# Fitting a nanobody to a bacterial cAMP-binding domain

A surface that sets leucines beside glutamates poses a double problem: a binder must shield greasy side chains from water while supplying hydrogen bonds to any carboxylate it buries. A nanobody (VHH) faced such a site on a bacterial cAMP-binding domain, of the kind found in CRP and the regulatory subunits of cAMP-dependent protein kinases.

Target sequence: MNTFFLANTQLFRGIREDEIAELLLCLGAYERKFQKGDVVFRAGSPVDEFGLVASGSVNIVVNLYWGNSIIFGHVGKGEVFAENYAVIPGKELLCDVIACEDTHIIFLNVKHVLTTCRKGCTYHNRILQNMLRISAQKNLNMSSRMIHTASKSLRERLLSYFSEQALEHGSAHFTIPFNRQQLADYLAVNRSAMSKELSKMQAEGLITYRKNEFILKEVVHDE

Starting nanobody: EVQLVESGGGLVQAGDSLRLSCTASGRTSGANFFAWFRQAPGKEREFVSVISRKSGIADYADSVRGRFSISADSAKNTVYLQMNSLKPEDTAVYYCAVLDPRRLTGFRRPEGYDHWGQGTQVTVSS

Predicted starting complex, target first:
Amino acid sequence: MNTFFLANTQLFRGIREDEIAELLLCLGAYERKFQKGDVVFRAGSPVDEFGLVASGSVNIVVNLYWGNSIIFGHVGKGEVFAENYAVIPGKELLCDVIACEDTHIIFLNVKHVLTTCRKGCTYHNRILQNMLRISAQKNLNMSSRMIHTASKSLRERLLSYFSEQALEHGSAHFTIPFNRQQLADYLAVNRSAMSKELSKMQAEGLITYRKNEFILKEVVHDE
Amino acid sequence: EVQLVESGGGLVQAGDSLRLSCTASGRTSGANFFAWFRQAPGKEREFVSVISRKSGIADYADSVRGRFSISADSAKNTVYLQMNSLKPEDTAVYYCAVLDPRRLTGFRRPEGYDHWGQGTQVTVSS
């Protein structure tokens, strides 16, 4: 576990690097390595621990009855997963957590997060504040996703998402945090259909794009 | 050069108490995280307890929680393990170890500990 790396994550924000080893003891932290395809957490199980990705990445996956799989989310370096299930006693995971590549994960005991190791531990309060902010941001992201996907065509989902991105960046020129597959998964659309639609929108003069960089263009229409 | 010396082991009866000491010197005298592990015959080393000398924060294996207490002398390079209500299952060689926080893989795993003492025998008869 690298204390400099941890100090730059949202979970440990505001905690000095030289204090992090003490806090890791308090939180019951330990590290494990996983290979691509390994199941980190299995759907239907409750968990007492949550994970922080130290390197690599994991997917949040729903397996359908007929053997198909749907990727609900992707968790990369510095991000946490399963924390919301861990804090609710007995709550069973709805999804598998599967390593996408060679991945190192730091596991943290939720009981240690929720209860102080020592009276008046200021680091403990900082962790709780950071957890609240992480949970709040995830809730806002899910609300945004619901806005983009609620009863909308593929093009409407893209326009809704791009409109939000422009607002957040304060610019019609922005970079998104998704590759094409990730964006398609986020909007719950087929990747090939989405790529075709992006090409059509560019040809119509609504946008220009390269990789994950987008520029929204004003459309001038006669009534 | 390893400079961890355990002492205080012995033969006791079930229900008795013992106090183990671990004294650090040389390269280990400035170390912060000290742990006790134990190894019964034919078994692998298992975690018993760990303490931060700086903060006094401690952790315990479930099998000893409530019975064992780890402490550090703030003026000395000595860590203690107070073992109360001893059981025959506690019979083992007890090892003191020091963790290198630069290679922290976890506090409960022997792989994270750079320096080990020679061990002290604790035998609990019924």
């Amino acid at each position: 576990m690298n204390t400099f790396f941890l100090a730059n994550t949202q979970l440990f924000r505001g905690i000095r690097e030289d204090e992090i080893a003490e806090l890791l003891l308090c939180l019951g932290a330990y590290e494990r390595k996983f290979q691509k395809g390994d199941v980190v957490f299995r759907a239907g199980s409750p968990v007492d621990e949550f994970g922080l990705v130290a390197s690599g990445s994991v997917n949040i996956v729903v397996n359908l009855y007929w053997g198909n799989s749907i990727i609900f989310g992707h968790v990369g370096k510095g991000e946490v997963f399963a924390e919301n299930y861990a804090v609710i006693p007995g709550k069973e995971l709805l999804c598998d957590v599967i390593a996408c590549e060679d991945t190192h994960i730091i596991f943290l005991n939720v009981k240690h997060v929720l209860t102080t190791c020592r009276k008046g531990c200021t680091y403990h309060n900082r962790i709780l504040q950071n957890m609240l902010r992480i949970s709040a941001q995830k809730n806002l992201n899910m609300s945004s996703r619901m806005i983009h996907t609620a009863s909308k065509s593929l093009r409407e989902r893209l326009l809704s998402y791009f409109s939000e991105q422009a607002l957040e960046h304060g610019s019609a020129h922005f970079t998104i945090p998704f590759n094409r597959q990730q964006l398609a998964d986020y909007l719950a659309v087929n990747r090939s259909a989405m790529s075709k639609e992006l090409s059509k929108m560019q040809a119509e003069g609504l946008i220009t794009y390269r990789k994950n960089e987008f520029i929204l263009k004003e459309v001038v229409h006669d009534e | 050069e390893v400079q961890l010396v355990e002492s205080g082991g012995g033969l006791v009866q079930a229900g008795d108490s013992l106090r183990l000491s671990c004294t650090a010197s040389g390269r280990t005298s400035g170390a912060n995280f000290f742990a006790w592990f134990r190894q019964a015959p034919g078994k692998e080393r298992e975690f018993v307890s760990v303490i931060s000398r700086k903060s006094g924060i401690a952790d315990y294996a479930d099998s000893v929680r409530g019975r064992f207490s780890i402490s550090a002398d703030s003026a000395k390079n000595t860590v203690y393990l107070q073992m109360n209500s001893l059981k025959p299952e506690d019979t083992a060689v007890y090892y003191c170890a020091v963790l290198d926080p630069r290679r922290l893989t976890g506090f409960r795993r022997p792989e994270g500990y750079d320096h080990w003492g020679q061990g002290t025998q604790v035998t609990v008869s019924s």

All structures and binding outcomes here were computed, and none was checked by experiment. Each candidate was built from the current lead, initially the starting nanobody. Numbering runs sequentially along each chain rather than by an antibody scheme, and residues are the nanobody's unless marked as the target's.

## 1. Phe33→Ile + Leu104→Val + Gly106→Asp + Phe107→Leu

Phe33 in CDR1 rested on the target's helical Ala21, Glu22 and Leu25. In CDR3, Leu104 touched target Met1 and Leu24 and shared a backbone hydrogen bond with the former, Gly106 grazed target Met1, and Phe107 covered target Leu24 and Leu25.

After these changes, predicted affinity held, and the lead stayed. Val104 gave up leucine's contacts for target Ala21, while Asp106 reached target Tyr30 and bonded to the backbone of target Glu31. Gains and losses may have cancelled.

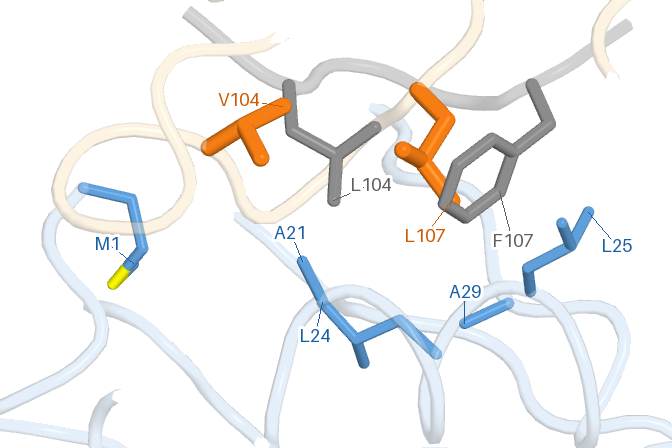
Leu104→Val and Phe107→Leu near target Met1, Ala21, Leu24 and Leu25, with old side chains gray, new ones orange and target residues blue. These views use one predicted model apiece and draw its polar contacts as dashes; some don't hold up in repeat predictions, and the text doesn't count them.

## 2. Ser52→His + Thr105→Asn + Phe107→Leu

Ser52 in CDR2 hydrogen-bonded to target Glu22, Thr105 brushed target Met1 and Glu31, and Phe107 lay on the target's leucine pair.

Compared with the current lead, this candidate showed a large loss of predicted affinity and was dropped. It could not be placed reliably on the target. Histidine may have been too bulky for serine's spot, though no change was isolated.

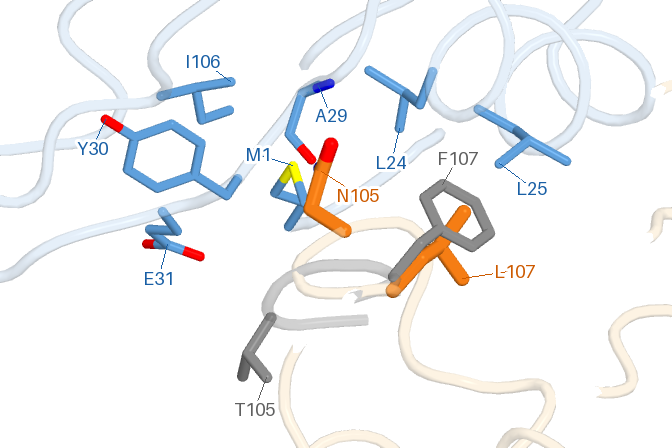
Phe107→Leu and Thr105→Asn, overlaid on the lead's pose, near target Met1, Leu24, Leu25 and Glu31.

## 3. Phe33→Met + Ser52→Tyr + Lys54→Leu + Leu104→Gly

Phe33, Ser52 and Lys54 all met target Glu22, while Leu104 sat against target Met1 and Leu24.

The resulting complex was predicted to be far looser than the lead's, and the candidate was discarded. No dependable binding geometry emerged. Crowding around the glutamate and removal of Leu104's side chain were both plausible causes.

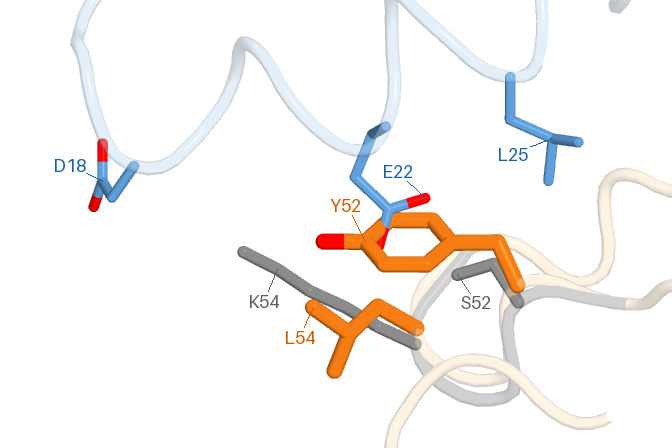
Lys54→Leu and Ser52→Tyr, overlaid on the lead's pose, near target Asp18, Glu22 and Leu25.

## 4. Phe33→Ile + Ile57→Val + Leu104→Trp

Phe33 lay along the target helix, Ile57 in CDR2 touched target Leu25, Cys26 and Cys117, and Leu104 reached target Met1 and Leu24.

These changes rendered the nanobody a more potent binder in the model, and it became the current lead. Trp104 kept leucine's contacts and extended to target Ala29, Tyr30, Glu31 and Ile106. Arg102 gained backbone hydrogen bonds to target Thr3. Since Ile33 and Val57 touched less than their predecessors, tryptophan's broad ring was a plausible contributor, but the three changes were only tested together.

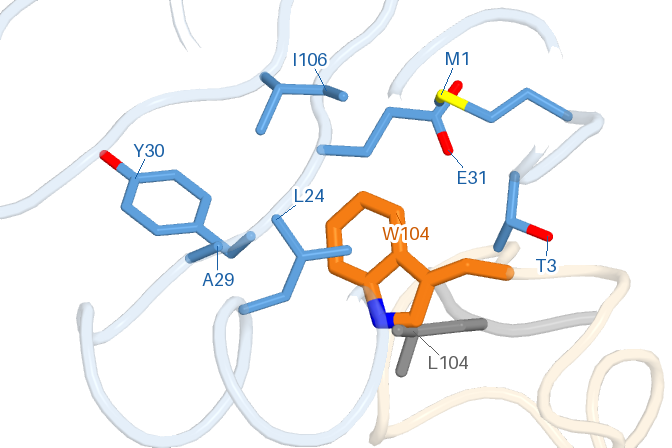
Leu104→Trp among target Met1, Leu24, Ala29, Tyr30, Glu31 and Ile106.

## 5. Arg102→Thr

Arg102 in CDR3 held target Thr3 through its backbone.

The change made predicted binding no different, so the lead stood. Thr102 formed the same bonds, which suggested that the arginine side chain contributed little.

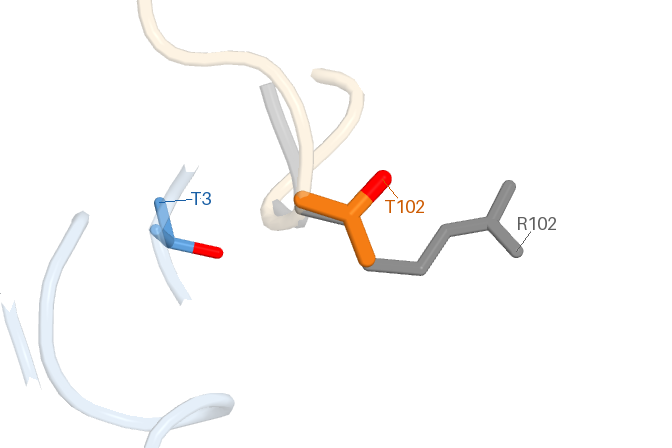
Arg102→Thr beside target Thr3.

## 6. Ser52→Tyr + Ser55→Thr + Arg103→Leu + Phe107→Tyr

Both serines hydrogen-bonded to target Glu22, Arg103 skimmed target Met1 and Thr3, and Phe107 covered target Leu24 and Leu25.

Built from the current lead, this candidate was predicted to be much the weaker binder and was set aside. Its placement was too uncertain to assign contacts. Like candidates 2 and 3, it put a ring at position 52, hinting at limited room there.

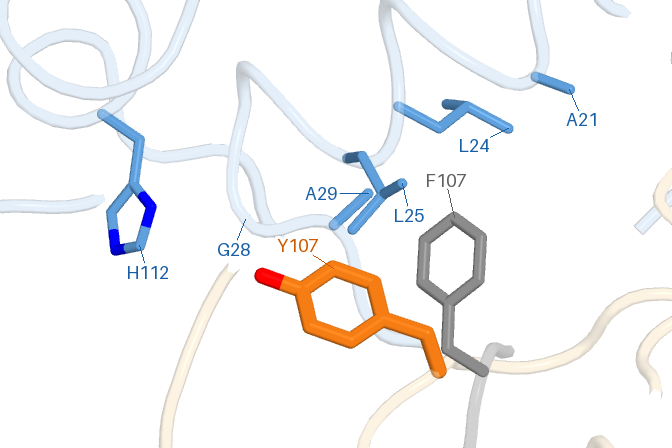
Phe107→Tyr near target Ala21, Leu24 and Leu25.

## 7. Ser52→Gly

Ser52 offered its hydroxyl to target Glu22.

As a result of this change, predicted affinity increased, giving a new lead. Gly52 itself made little contact, but the backbones of Arg53 and Lys54 now bonded to target Glu22. Asn32 lost its bond to that glutamate, and Arg102 let go of target Thr3. Removing the side chain probably let CDR2 settle around the carboxylate, whose charge is well suited to backbone NH groups.

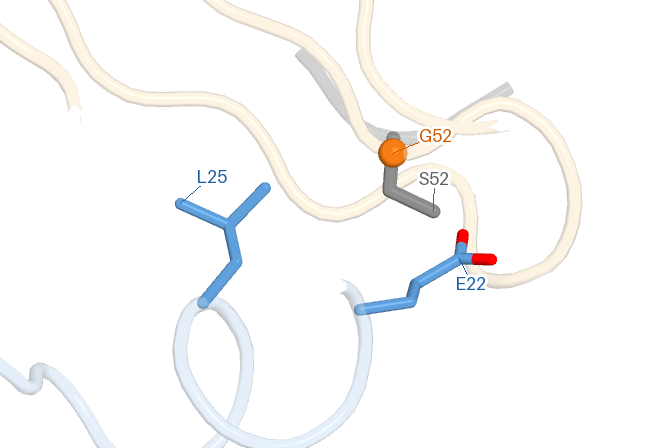
Ser52→Gly beside target Glu22 and Leu25.

## 8. Lys54→Arg + Val57→Thr + Arg102→Trp + Phe107→Tyr

Lys54's backbone bonded to target Glu22 and Lys119, and Val57 touched target Leu25 and Cys26. Arg102 now met target Asn2 and Phe4, while Phe107 still covered the leucine pair.

Compared with the current lead, the candidate showed a loss of predicted affinity and was not kept. Arg54 lacked the bond to target Lys119, Trp102 shifted to target Thr3 and Glu17, and Pro101 lost contacts with target Thr3 and Phe4. Tyr107 bonded to the backbone of target Ala21 and Leu25, but burying hydroxyls at positions 57 and 107 may have cost more than such bonds repaid.

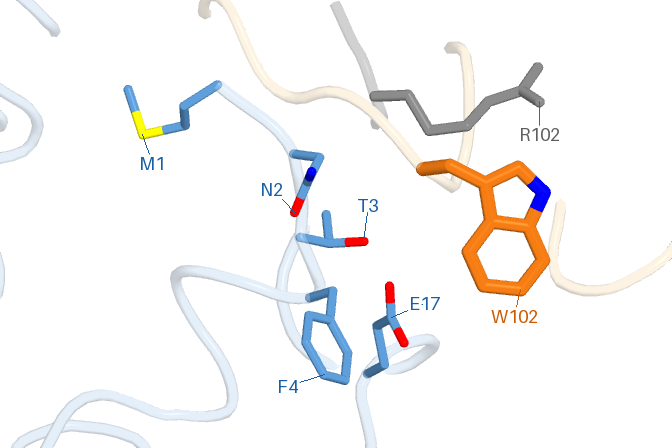
Arg102→Trp near target Asn2, Thr3, Phe4 and Glu17.

## 9. Gly106→Ser

Gly106 only grazed target Glu31.

The modelled complex was about as tight as that of the lead, which stayed. Ser106 brushed target Tyr30, Thr105 gained a backbone bond with target Glu31, and Pro101 exchanged target Thr3 and Phe4 for a backbone bond with target Met1. The trade appeared even.

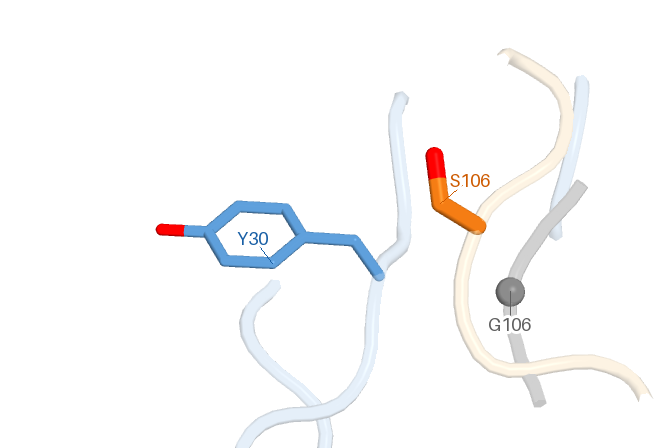
Gly106→Ser beside target Tyr30.

## 10. Asn32→Arg + Leu99→Val + Arg102→Leu

Asn32 lightly touched target Asp18 and Glu22, Leu99 skimmed target Ala21, and Arg102 leaned on target Asn2 and Phe4.

These changes left the nanobody neither more nor less potent in predicted binding, and were not adopted. Arg32 formed salt bridges with target Glu19 and Glu22, but Arg53 lost its bond to the latter, and Val99 and Leu102 made no lasting contact. Salt bridges must compete with water, so they may merely have offset the losses.

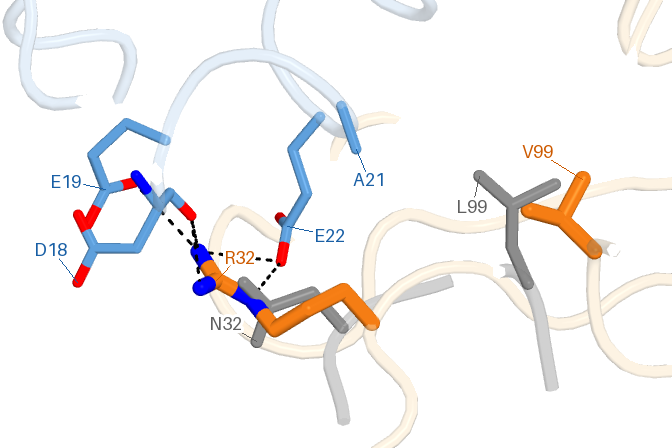
Asn32→Arg and Leu99→Val near target Asp18, Glu19, Ala21 and Glu22.

## 11. Gly112→Ser

Gly112 in CDR3 had no consistent contact with the target.

The change made no difference to computed binding, and the lead remained. Ser112 also stayed clear of the target, which probably explained the tolerance.

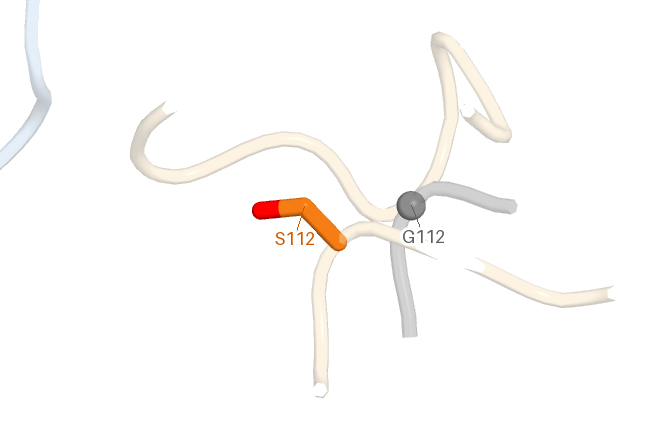
Gly112→Ser, with no target residue near enough to draw.

## 12. Trp104→Phe

Trp104 spanned target Met1, Thr3, Leu24, Ala29, Tyr30, Glu31 and Ile106.

Against the lead it was built from, this candidate was predicted to be by far the weaker binder, so tryptophan stayed. Phe104 reached only target Met1, Leu24 and Ala29 and lost the backbone bond to that methionine. Pro101 and Arg102 shed contacts too. An aromatic ring alone was apparently insufficient, and the patch seemed to need the indole's reach.

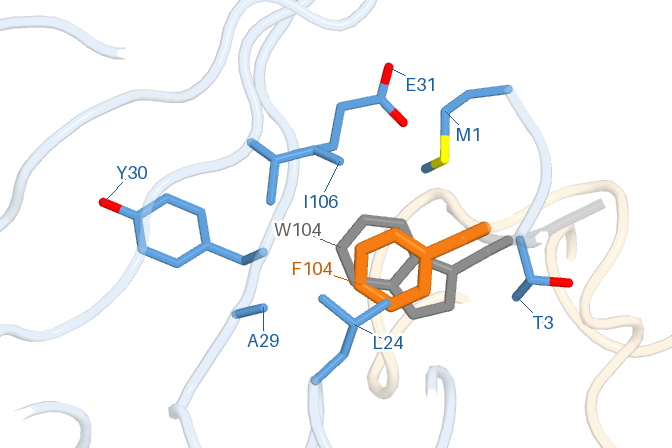
Trp104→Phe among target Met1, Leu24, Ala29, Tyr30, Glu31 and Ile106.

## 13. Ala58→Thr + Arg102→Glu + Gly106→Ser + Gly112→Ser

Ala58 and Gly112 had no stable target contacts, Arg102 met target Asn2 and Phe4, and Gly106 grazed target Glu31.

As a result of these changes, predicted affinity increased, and the candidate became the lead. Glu102 only brushed target Met1, while Thr58 and Ser112 stayed off the interface. Pro101 and Thr105 formed the backbone bonds seen in candidate 9. Each serine had been neutral alone, which pointed to Thr58, Glu102 or the combination, but the contacts did not explain the gain.

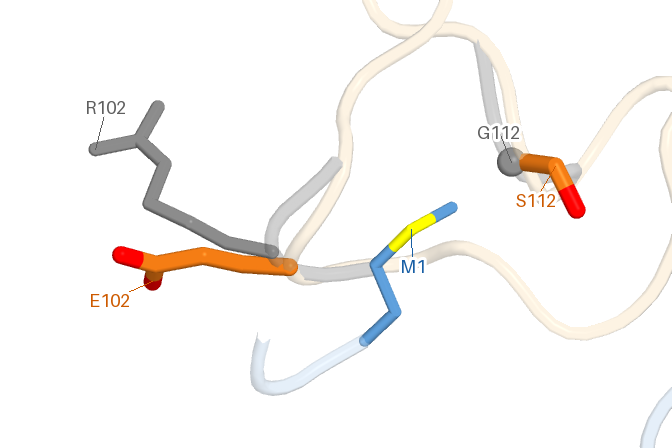
Arg102→Glu and Gly112→Ser with target Met1, the earlier nanobody overlaid on the new pose.

## 14. Gly52→Ser

Gly52 lay lightly against target Glu22 and Leu25.

Compared with the current lead, this candidate showed a large loss of predicted affinity, and glycine was retained. Ser52 regained its hydrogen bond to target Glu22, but Arg53 and Lys54 lost theirs. This mirrored candidate 7 and suggested that even a small side chain obstructed a better backbone arrangement.

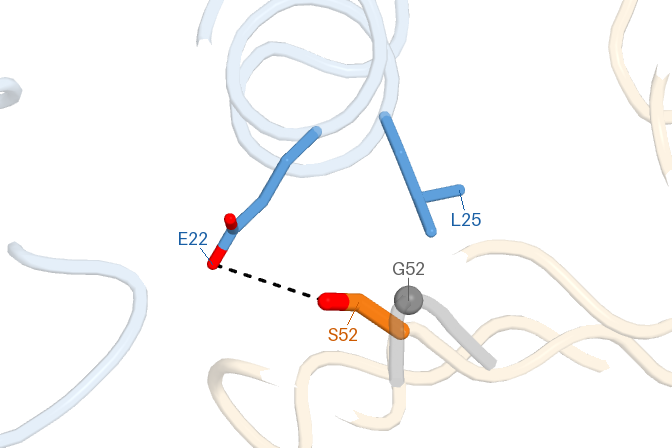
Gly52→Ser beside target Glu22 and Leu25.

## What the target asked of a binder

Candidate 13 was the best overall and was predicted to bind far better than the starting nanobody. It carried Phe33→Ile + Ser52→Gly + Ile57→Val + Ala58→Thr + Arg102→Glu + Leu104→Trp + Gly106→Ser + Gly112→Ser.

Final sequence: EVQLVESGGGLVQAGDSLRLSCTASGRTSGANIFAWFRQAPGKEREFVSVIGRKSGVTDYADSVRGRFSISADSAKNTVYLQMNSLKPEDTAVYYCAVLDPERWTSFRRPESYDHWGQGTQVTVSS

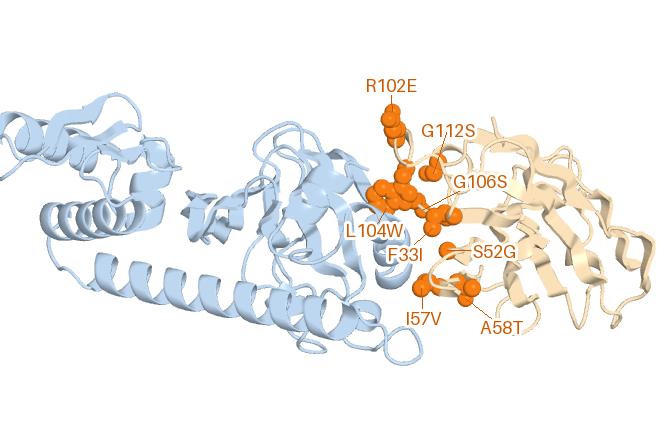
The whole final complex, with the target pale blue, the nanobody pale orange and side chains that differ from the start as orange spheres.

The predictions favored two anchors. One was tryptophan at 104, spread across the target's Met1, Leu24, Ala29 to Glu31, and Ile106. The other was glycine at 52, which apparently let the backbone of residues 53 to 55 and the Ser55 hydroxyl cradle target Glu22.

Around these anchors, the favored design laid nonpolar Ile33, Val50, Val57 and Phe107 on the target helix, while Pro101 and Thr105 bonded through their backbones to target Met1 and Glu31. Positions 102, 106 and 112 tolerated substitution.

The predictions argued against shrinking Trp104 or giving position 52 a side chain, even one able to hydrogen-bond. Tyrosine at 107 was also suspect, though it was never tested alone.